# Substitutions in a minibinder against a thermonuclease family protein

The target is a thermonuclease family protein from Pseudomonadota.

Target sequence: MPRLLLALLVALLAFQAPAQAEIRRLAFVQDDGTLKVGGRTVRLFGIYIPPTNRVCRTSIRPVRCASRAVLQLDLRVDRFVACDRVARHTDRSESAVCRIRVRNSPLGPDIDLSAWMLYHGWAVALPNAPFEYLVLERIARERERGIWGIPVDRVTFR

Starting binder sequence: QEYKEYRERFKELEKKFEKLFKEAEKNPKGGSSEELRKFFQKFEKLLKEMEEFMEEFYEEQFD

Folding the sequences together gives this model.
């Protein structure tokens, strides 16, 4: 085998083993609390976002009307997320742990959006969620954050 | 660094919950009312400890 051909094969093999950084992608928050990320529908892992009465956010353009939980998620996401898929569903949606950058912590971890939603009272933990998520929901409930601080009839149906 | 310390302490507390549940599994008859009361007292105390620990961390992170 000529030396040039062997060198080319070695170079190709080296090209096939790069370390990859987590990729941040543009995300759009849907009215049902899912994210549209790279053309895929992503459900935030381990949580359910209950519907609340729709309100309109007029302080930021364009004007958006959605449930309070969805508007809060939309404000927190801003534009970019990094999602690690946990499961794929038959309807082509997926469940993922999605993270955003911590504002004042360049050496700290990115913020888990599911944890953020639970802590602020904009989601409930699923029955099989990690124990950490169950505790975060409990804290939010005890502090009457988000959905836990509004009348029950406003959370259920309109 | 701060998150690594958080995860280590979280796992320590989680092990205390596991130990508590394993001790409860040794109850052969489904527990007397007194044994159930003691279990829930220990559970609530440990849960409050976990809540205070987690709230302190997340309050700092989400500010």
């Amino acid at each position: 085998m000529p030396r040039l051909l062997l060198a080319l094969l070695v170079a190709l093999l080296a090209f096939q083993a790069p370390a990859q950084a987590e990729i941040r992608r543009l995300a759009f928050v849907q009215d049902d609390g899912t994210l549209k990320v790279g053309g895929r529908t992503v459900r935030l892992f381990g949580i359910y976002i209950p519907p609340t009465n729709r309100v309109c956010r007029t302080s930021i353009r364009p004007v958006r009307c959605a449930s309070r939980a969805v508007l809060q998620l939309d404000l927190r996401v801003d534009r970019f997320v990094a999602c690690d898929r946990v499961a794929r569903h038959t309807d082509r949606s997926e469940s993922a742990v999605c993270r955003i950058r911590v504002r004042n912590s360049p050496l700290g971890p990115d913020i888990d959006l599911s944890a953020w939603m639970l802590y602020h009272g904009w989601a409930v933990a699923l029955p099989n969620a990690p124990f950490e998520y169950l505790v975060l929901e409990r804290i939010a409930r005890e502090r009457e954050r988000g959905i836990w601080g509004i009348p029950v009839d406003r959370v259920t149906f309109r | 660094q701060e998150y690594k310390e958080y995860r280590e302490r979280f796992k320590e507390l989680e092990k205390k919950f596991e130990k508590l549940f394993k001790e409860a599994e040794k109850n052969p008859k489904g527990g007397s009312s007194e044994e159930l009361r003691k279990f829930f007292q220990k559970f609530e105390k440990l849960l409050k400890e976990m809540e205070e620990f987690m709230e302190e961390f997340y309050e700092e992170q989400f500010d």

Every structure and outcome here is a computed prediction, not a measurement.

## 1. p.Lys48His, p.Glu51Leu, p.Glu55Arg and p.Asp63Asn

The starting design is the first parent. In its second helix, Lys48 pairs with target Glu142, Glu51 with Arg138, and Glu55 with Arg143 and Arg145. Asp63 has no lasting contact.

These substitutions are expected to weaken the complex greatly, and the parent stays. The variant cannot be placed reliably on the target. Removing these salt bridges while bringing an arginine toward two others is a likely cause.

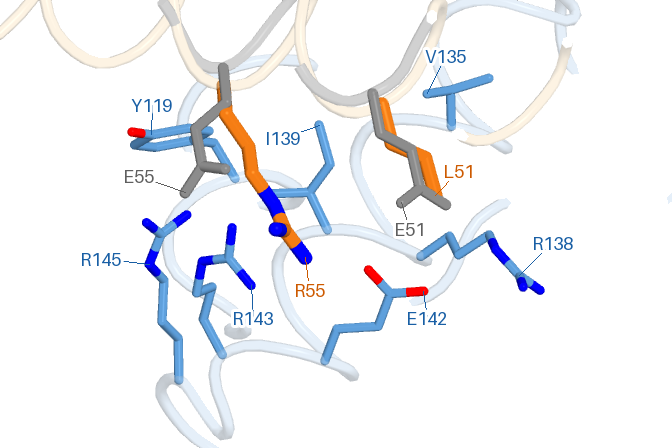
Binder p.Glu51Leu and p.Glu55Arg, overlaid on the parent's pose near target Arg138, Arg143 and Arg145, with old side chains gray, new ones orange and target residues blue. These views use one predicted model apiece and draw its polar contacts as dashes; the text goes by what most predictions agree on, which may be fewer bonds.

## 2. p.Tyr3Phe, p.Tyr6Lys and p.Glu59Ile

In the binder's first helix, Tyr3 rests against target Pro109 and Tyr6 hydrogen-bonds to Glu132. Glu59, in the second, grazes target Tyr119.

The computed result is much weaker binding, so the parent is kept. The variant's position is uncertain. Losing the Tyr6 hydrogen bond may matter, but its effect cannot be separated from the other changes.

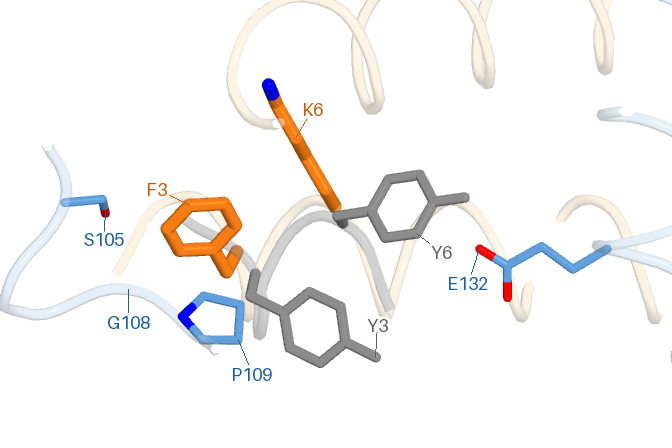
Binder p.Tyr3Phe and p.Tyr6Lys, overlaid on the parent's pose near target Pro109 and Glu132.

## 3. p.Arg7Gln, p.Glu51Tyr, p.Met54Tyr and p.Phe62Asp

Binder Arg7 and Glu51 form salt bridges with target Glu132 and Arg138, respectively. Met54 lies against target Glu132, Val135 and Leu136, while Phe62 nestles among Ile111, Ala115, Trp116, Tyr119 and His120.

The predicted outcome for target engagement is a large loss, and the variant is dropped. No dependable arrangement emerges. Besides removing salt bridges, the substitutions put a charge into a largely nonpolar site, which is probably costly.

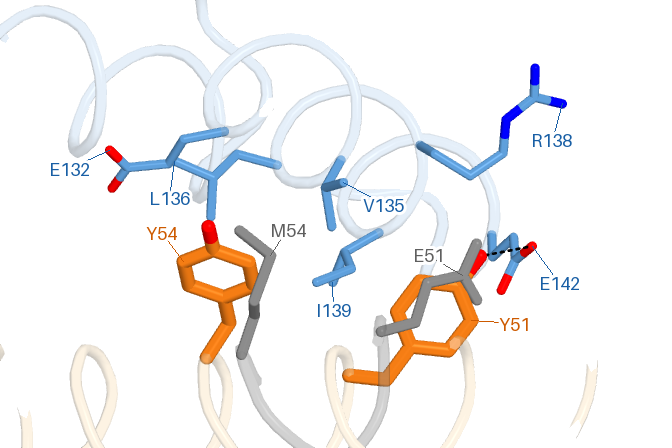
Binder p.Met54Tyr and p.Glu51Tyr beside target Val135, Leu136, Arg138 and Ile139.

## 4. p.Lys42Glu

Lys42 sits in the binder's second helix and makes no persistent contact with the target.

On this prediction, p.Lys42Glu would make binding weaker, so the lysine stays. Glu42 also keeps clear of the target, and the contacts do not explain the loss.

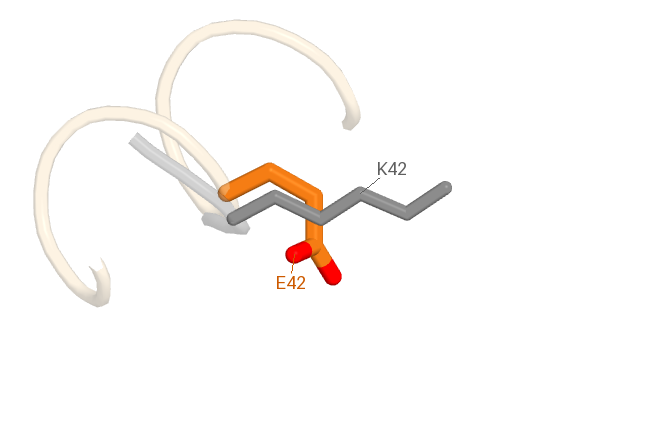
Binder p.Lys42Glu, with no target residue near enough to draw.

## 5. p.Met50Leu, p.Glu59Asp, p.Gln61Leu and p.Asp63Asn

Binder Met50 leans on target Phe131 and Val135. Glu59 brushes target Tyr119, Gln61 brushes Val102 and Ile111, and Asp63 has no regular partner.

I read the prediction as a large loss for binding, and the parent stands. The complex is too uncertain to inspect, and the old contacts point to no obvious cause.

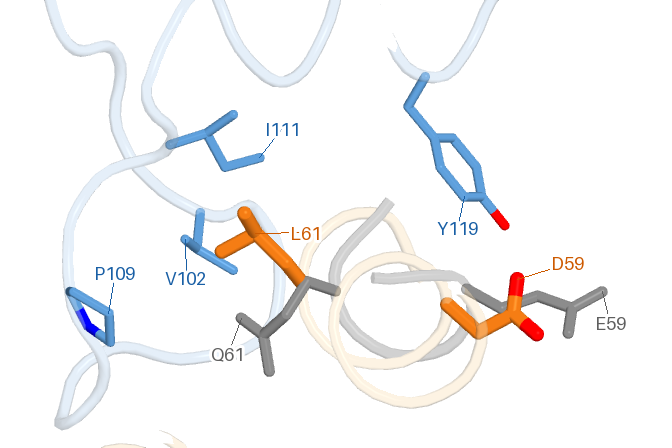
Binder p.Gln61Leu and p.Glu59Asp, overlaid on the parent's pose near target Val102, Pro109, Ile111 and Tyr119.

## 6. p.Glu44Arg, p.Glu51His, p.Glu59Asp and p.Phe62Trp

Binder Glu44 and Glu51 both pair with target Arg138. Glu59 skims target Tyr119, and Phe62 occupies the site around Trp116.

Predicted affinity falls far below that of the parent, which is retained. The variant finds no convincing placement. Arg138 loses both acidic partners and may be repelled by Arg44, while tryptophan could be too bulky at 62.

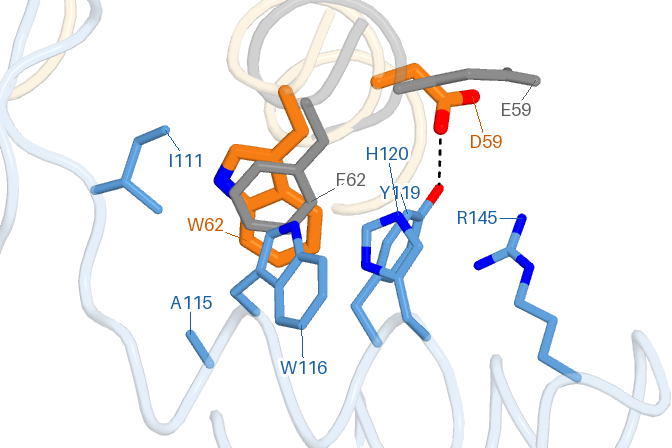
Binder p.Phe62Trp and p.Glu59Asp beside target Ile111, Trp116, Tyr119 and His120.

## 7. p.Phe17His

Phe17, in the binder's first helix, lies against target Phe131.

This substitution is expected to weaken the complex severely and is discarded. The binding geometry becomes uncertain. Histidine keeps a ring but is smaller and more polar, suggesting that Phe131 needs a hydrophobic partner here.

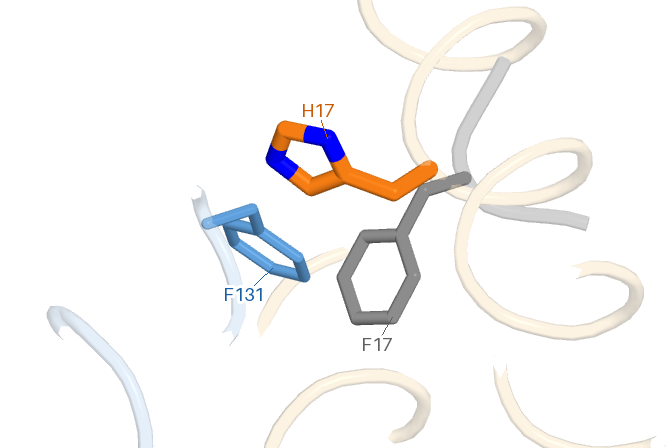
Binder p.Phe17His beside target Phe131.

## 8. p.Phe10Leu

The ring of binder Phe10 sits against target Glu132.

Much weaker binding is computed for p.Phe10Leu, so phenylalanine remains. No reliable complex is obtained. Leucine is also hydrophobic, which suggests that the ring's size or flat shape matters.

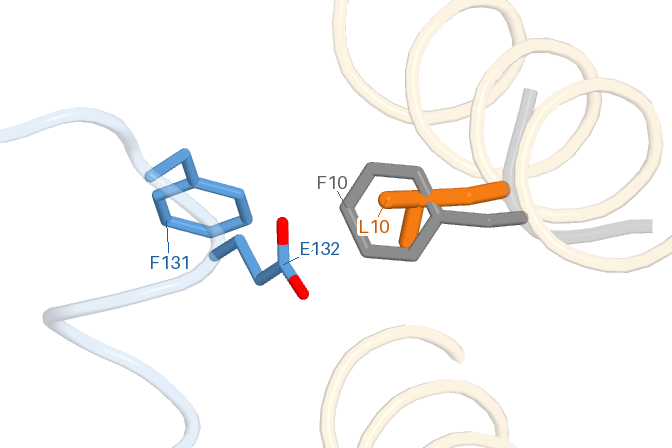
Binder p.Phe10Leu beside target Phe131 and Glu132.

## 9. p.Glu14Asp, p.Glu51Asp and p.Met54Asp

Binder Glu14 just reaches target Phe131. Glu51 contacts target Ile139 as well as Arg138, and Met54 covers Glu132, Val135 and Leu136.

The modelled outcome is a large loss of engagement, leaving the parent in place. Where the variant would sit is unclear. Asp54 probably suits neither the nonpolar surface nor the acidic Glu132, and Asp51 may be too short to keep its salt bridge.

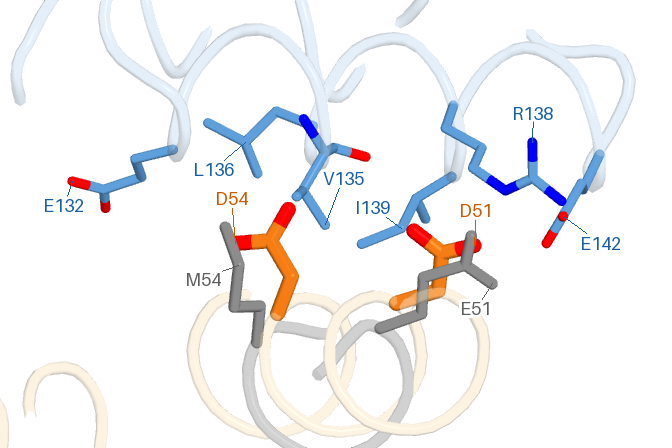
Binder p.Met54Asp and p.Glu51Asp, overlaid on the parent's pose near target Glu132, Val135, Leu136 and Arg138.

## 10. p.Phe10Met

Binder Phe10, the ring against target Glu132, now becomes a flexible, unbranched side chain.

On this prediction, p.Phe10Met would make binding far weaker, and it is not kept. The placement is again unreliable. Since neither methionine nor leucine can stand in, the aromatic ring probably supplies a fit that hydrophobicity alone cannot.

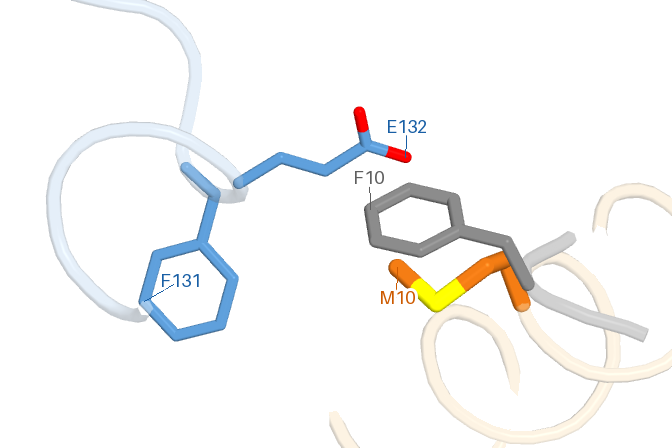
Binder p.Phe10Met beside target Phe131 and Glu132.

## 11. p.Phe62Pro

Phe62 ends the binder's second helix, touching target Ile111, Ala115, Trp116, Tyr119 and His120.

To my eye, the prediction marks a major loss for binding, so the parent continues. The variant has no well-defined position. Proline probably leaves much of the site empty and may also distort the helix end.

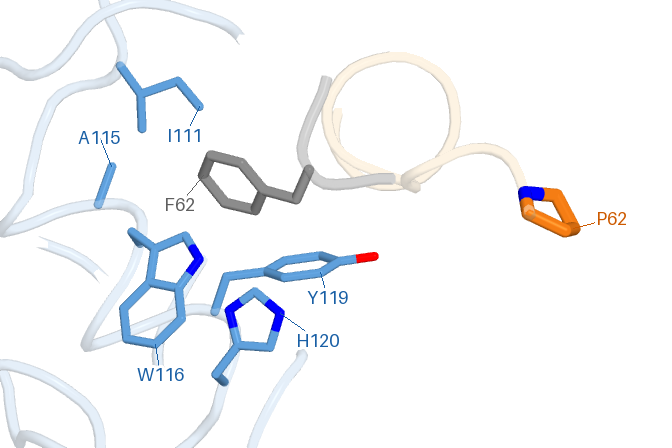
Binder p.Phe62Pro, overlaid on the parent's pose near target Ile111, Ala115, Trp116, Tyr119 and His120.

## 12. p.Phe57Trp

Phe57, in the binder's second helix, has no consistent contact with the target.

With p.Phe57Trp, predicted affinity rises, and the variant becomes the parent. Trp57 reaches target Pro109, and binder Glu55 now also lies against target Tyr119. The larger ring probably spans a gap, offering the flat aromatic face that proline often favors.

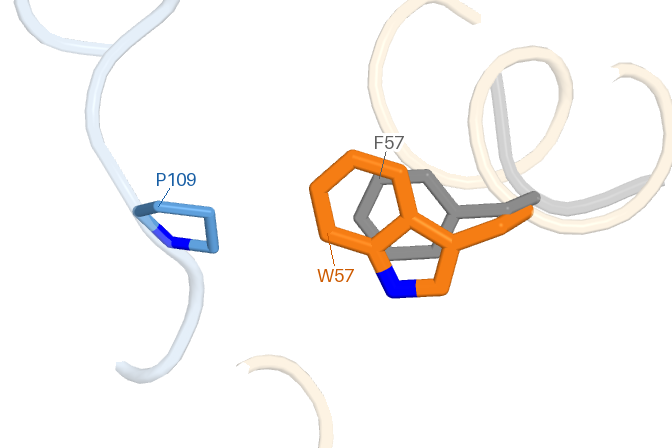
Binder p.Phe57Trp beside target Pro109.

## 13. p.Tyr3Glu, p.Phe40Glu and p.Glu59Asp

Binder Tyr3 rests on target Pro109, Phe40 has no stable target contact, and Glu59 lightly touches target Tyr119.

These substitutions are expected to strengthen the complex, and all carry forward. Asp59 hydrogen-bonds to Tyr119, as does the backbone of binder Glu55. Glu3 only grazes Pro109, Trp57 loses its contact there, and Glu40 stays away from the target. The new hydrogen bonds may outweigh the lost packing, although Asp59 also appears in the much weaker variants 5 and 6 and cannot be credited alone.

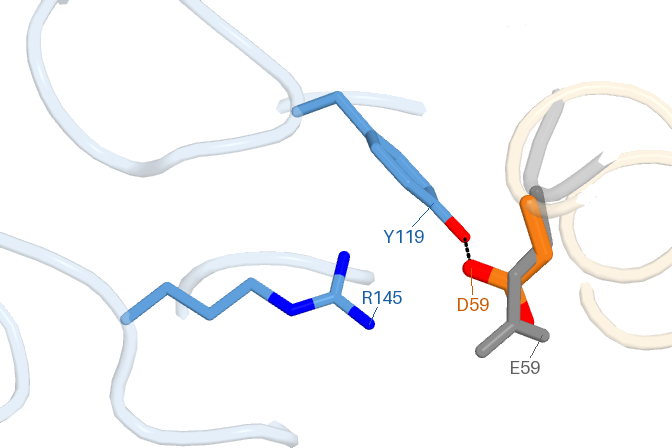
Binder p.Glu59Asp beside target Tyr119 and Arg145.

## 14. p.Gln1Met, p.Glu18Phe, p.Met50Leu and p.Gln61Leu

Binder Gln1 and Glu18 have no lasting target contacts. Met50 meets target Phe131 and Val135, while Gln61 now skims Pro109 and Ile111.

Tighter binding is computed, making this variant the parent. Phe18 joins the packing around Phe131, Leu50 keeps methionine's contacts, and Leu61 settles against Pro109 and Ile111. Met1 touches nothing consistently. Binder Glu3 and Trp57 regain Pro109, while the backbone hydrogen bond from Glu55 disappears.

Better coverage of both nonpolar patches is a plausible reason. Leu50 and Leu61 also occur in variant 5, so their value may depend on the surrounding sequence.

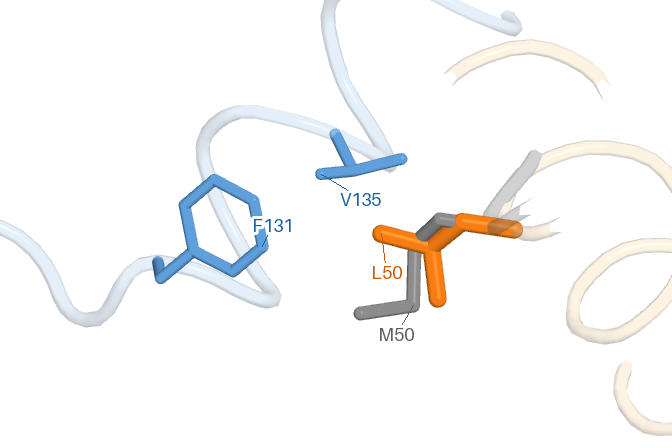
Binder p.Met50Leu beside target Phe131 and Val135.

## 15. p.Lys15Asp, p.Pro28Glu and p.Asp63Asn

Binder Lys15 is in the first helix, while Pro28 and Asp63 are in loops. None regularly touches the target.

The predicted outcome for engagement is essentially no change, and the parent is kept. The new residues also stay off the target, which probably explains their tolerance.

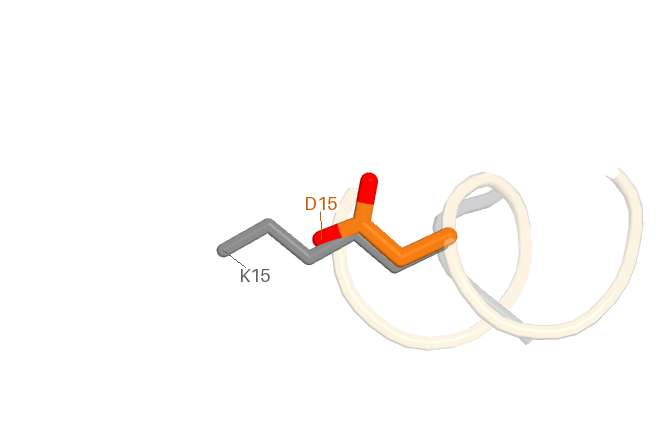
Binder p.Lys15Asp, with no target residue near enough to draw.

## 16. p.Glu3Val, p.Phe10Arg and p.Glu14Trp

In the current parent's first helix, Glu3 lies against target Pro109, Phe10 against Glu132, and Glu14 against Phe131.

On this prediction, the substitutions would make binding much weaker, so none is kept. Arg10 forms a salt bridge with Glu132 and Trp14 contacts Phe131 and Glu132, but Val3 leaves Pro109. Binder Tyr6 and Arg7 lose their bonds to Glu132, and Phe17 loses Phe131. Binder Lys48 approaches the like-charged target Arg138, while Glu55 recovers its backbone bond to Tyr119.

The new contacts apparently fail to replace the established network, consistent with the earlier preference for phenylalanine at 10.

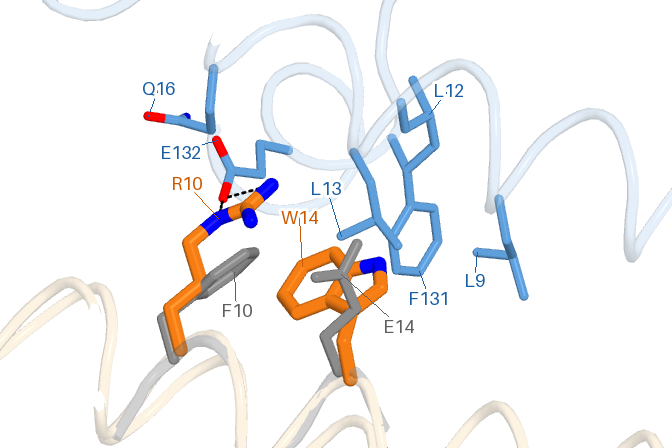
Binder p.Glu14Trp and p.Phe10Arg, with the parent overlaid on the variant's pose, near target Leu9, Leu12, Leu13, Gln16, Phe131 and Glu132.

## 17. p.Glu51Lys, p.Met54Glu and p.Asp59Asn

Binder Glu51 pairs with target Arg138 but also lies near the like-charged Glu142. Met54 covers target Glu132, Val135 and Leu136, and Asp59 hydrogen-bonds to Tyr119.

As I see it, this is a large predicted loss for binding, and the parent holds. The variant's placement cannot be trusted. Lys51 might suit Glu142 but would face Arg138, and Glu54 probably brings an unwelcome charge to a mostly nonpolar patch.

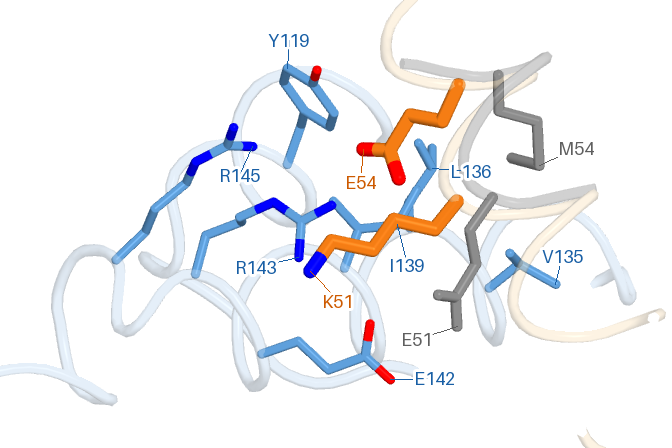
Binder p.Met54Glu and p.Glu51Lys, overlaid on the parent's pose near target Val135, Leu136, Ile139 and Glu142.

## 18. p.Arg7Glu, p.Glu55Val and p.Tyr58Lys

Binder Arg7 pairs with target Glu132, and Glu55 with Arg143 and Arg145. Tyr58 fits against target Ala115, Tyr119 and Leu136 while hydrogen-bonding to Glu132.

Predicted affinity drops far below the parent's, and the variant is set aside. No credible bound arrangement appears. Glu7 probably repels Glu132, valine cannot form salt bridges, and lysine lacks tyrosine's broad packing face.

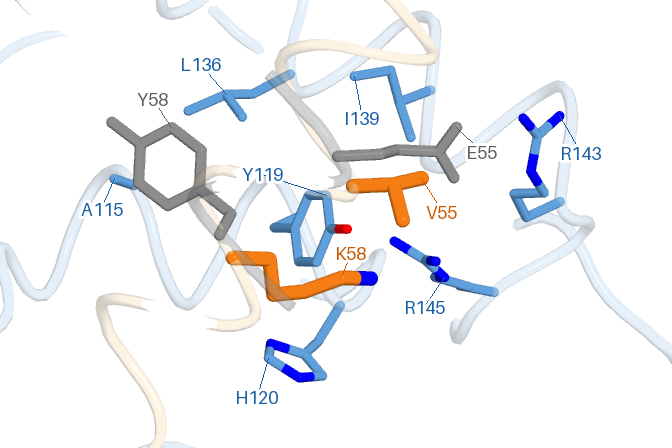
Binder p.Glu55Val and p.Tyr58Lys, overlaid on the parent's pose near target Tyr119, Leu136, Arg143 and Arg145.

## What this target wants from a binder

The best design is variant 14, which carries p.Gln1Met, p.Tyr3Glu, p.Glu18Phe, p.Phe40Glu, p.Met50Leu, p.Phe57Trp, p.Glu59Asp and p.Gln61Leu. It has a confidently modelled interface and is predicted to bind far better than the start.

Final binder sequence: MEEKEYRERFKELEKKFFKLFKEAEKNPKGGSSEELRKFEQKFEKLLKELEEFMEEWYDELFD

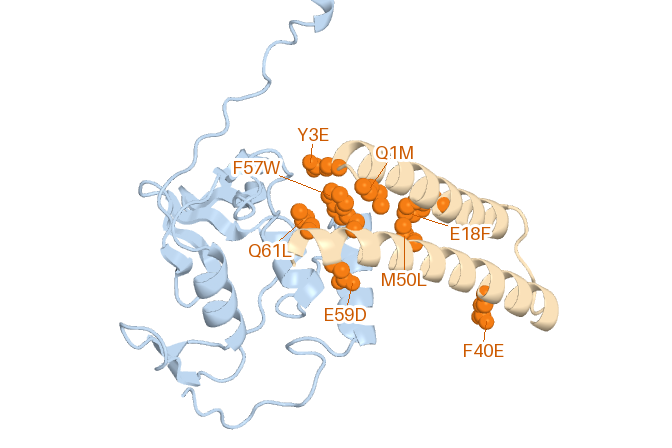
The whole final complex, with the target pale blue, the binder pale orange and side chains that differ from the start as orange spheres.

The predictions favor aromatic rings at binder positions 10, 17, 57 and 62. Single substitutions support phenylalanine at 10 against target Glu132, at 17 against Phe131 and at 62 near Trp116, along with tryptophan at 57 toward Pro109. Combined substitutions suggest keeping Met54 and Tyr58 over target Leu136 and extending nonpolar coverage with Phe18, Leu50 and Leu61.

Around this packing, the predictions favor complementary polar groups, though none is tested alone. Binder Tyr6, Arg7 and Tyr58 engage target Glu132, Glu44 and Glu51 pair with Arg138, Glu55 pairs with Arg143 and Arg145, and Asp59 bonds to Tyr119.

They disfavor shrinking the key rings, placing acids at 54 or 62, and removing or reversing the charges at 7, 44, 51 and 55. Even away from the interface, as p.Lys42Glu shows, a charge reversal can weaken predicted binding.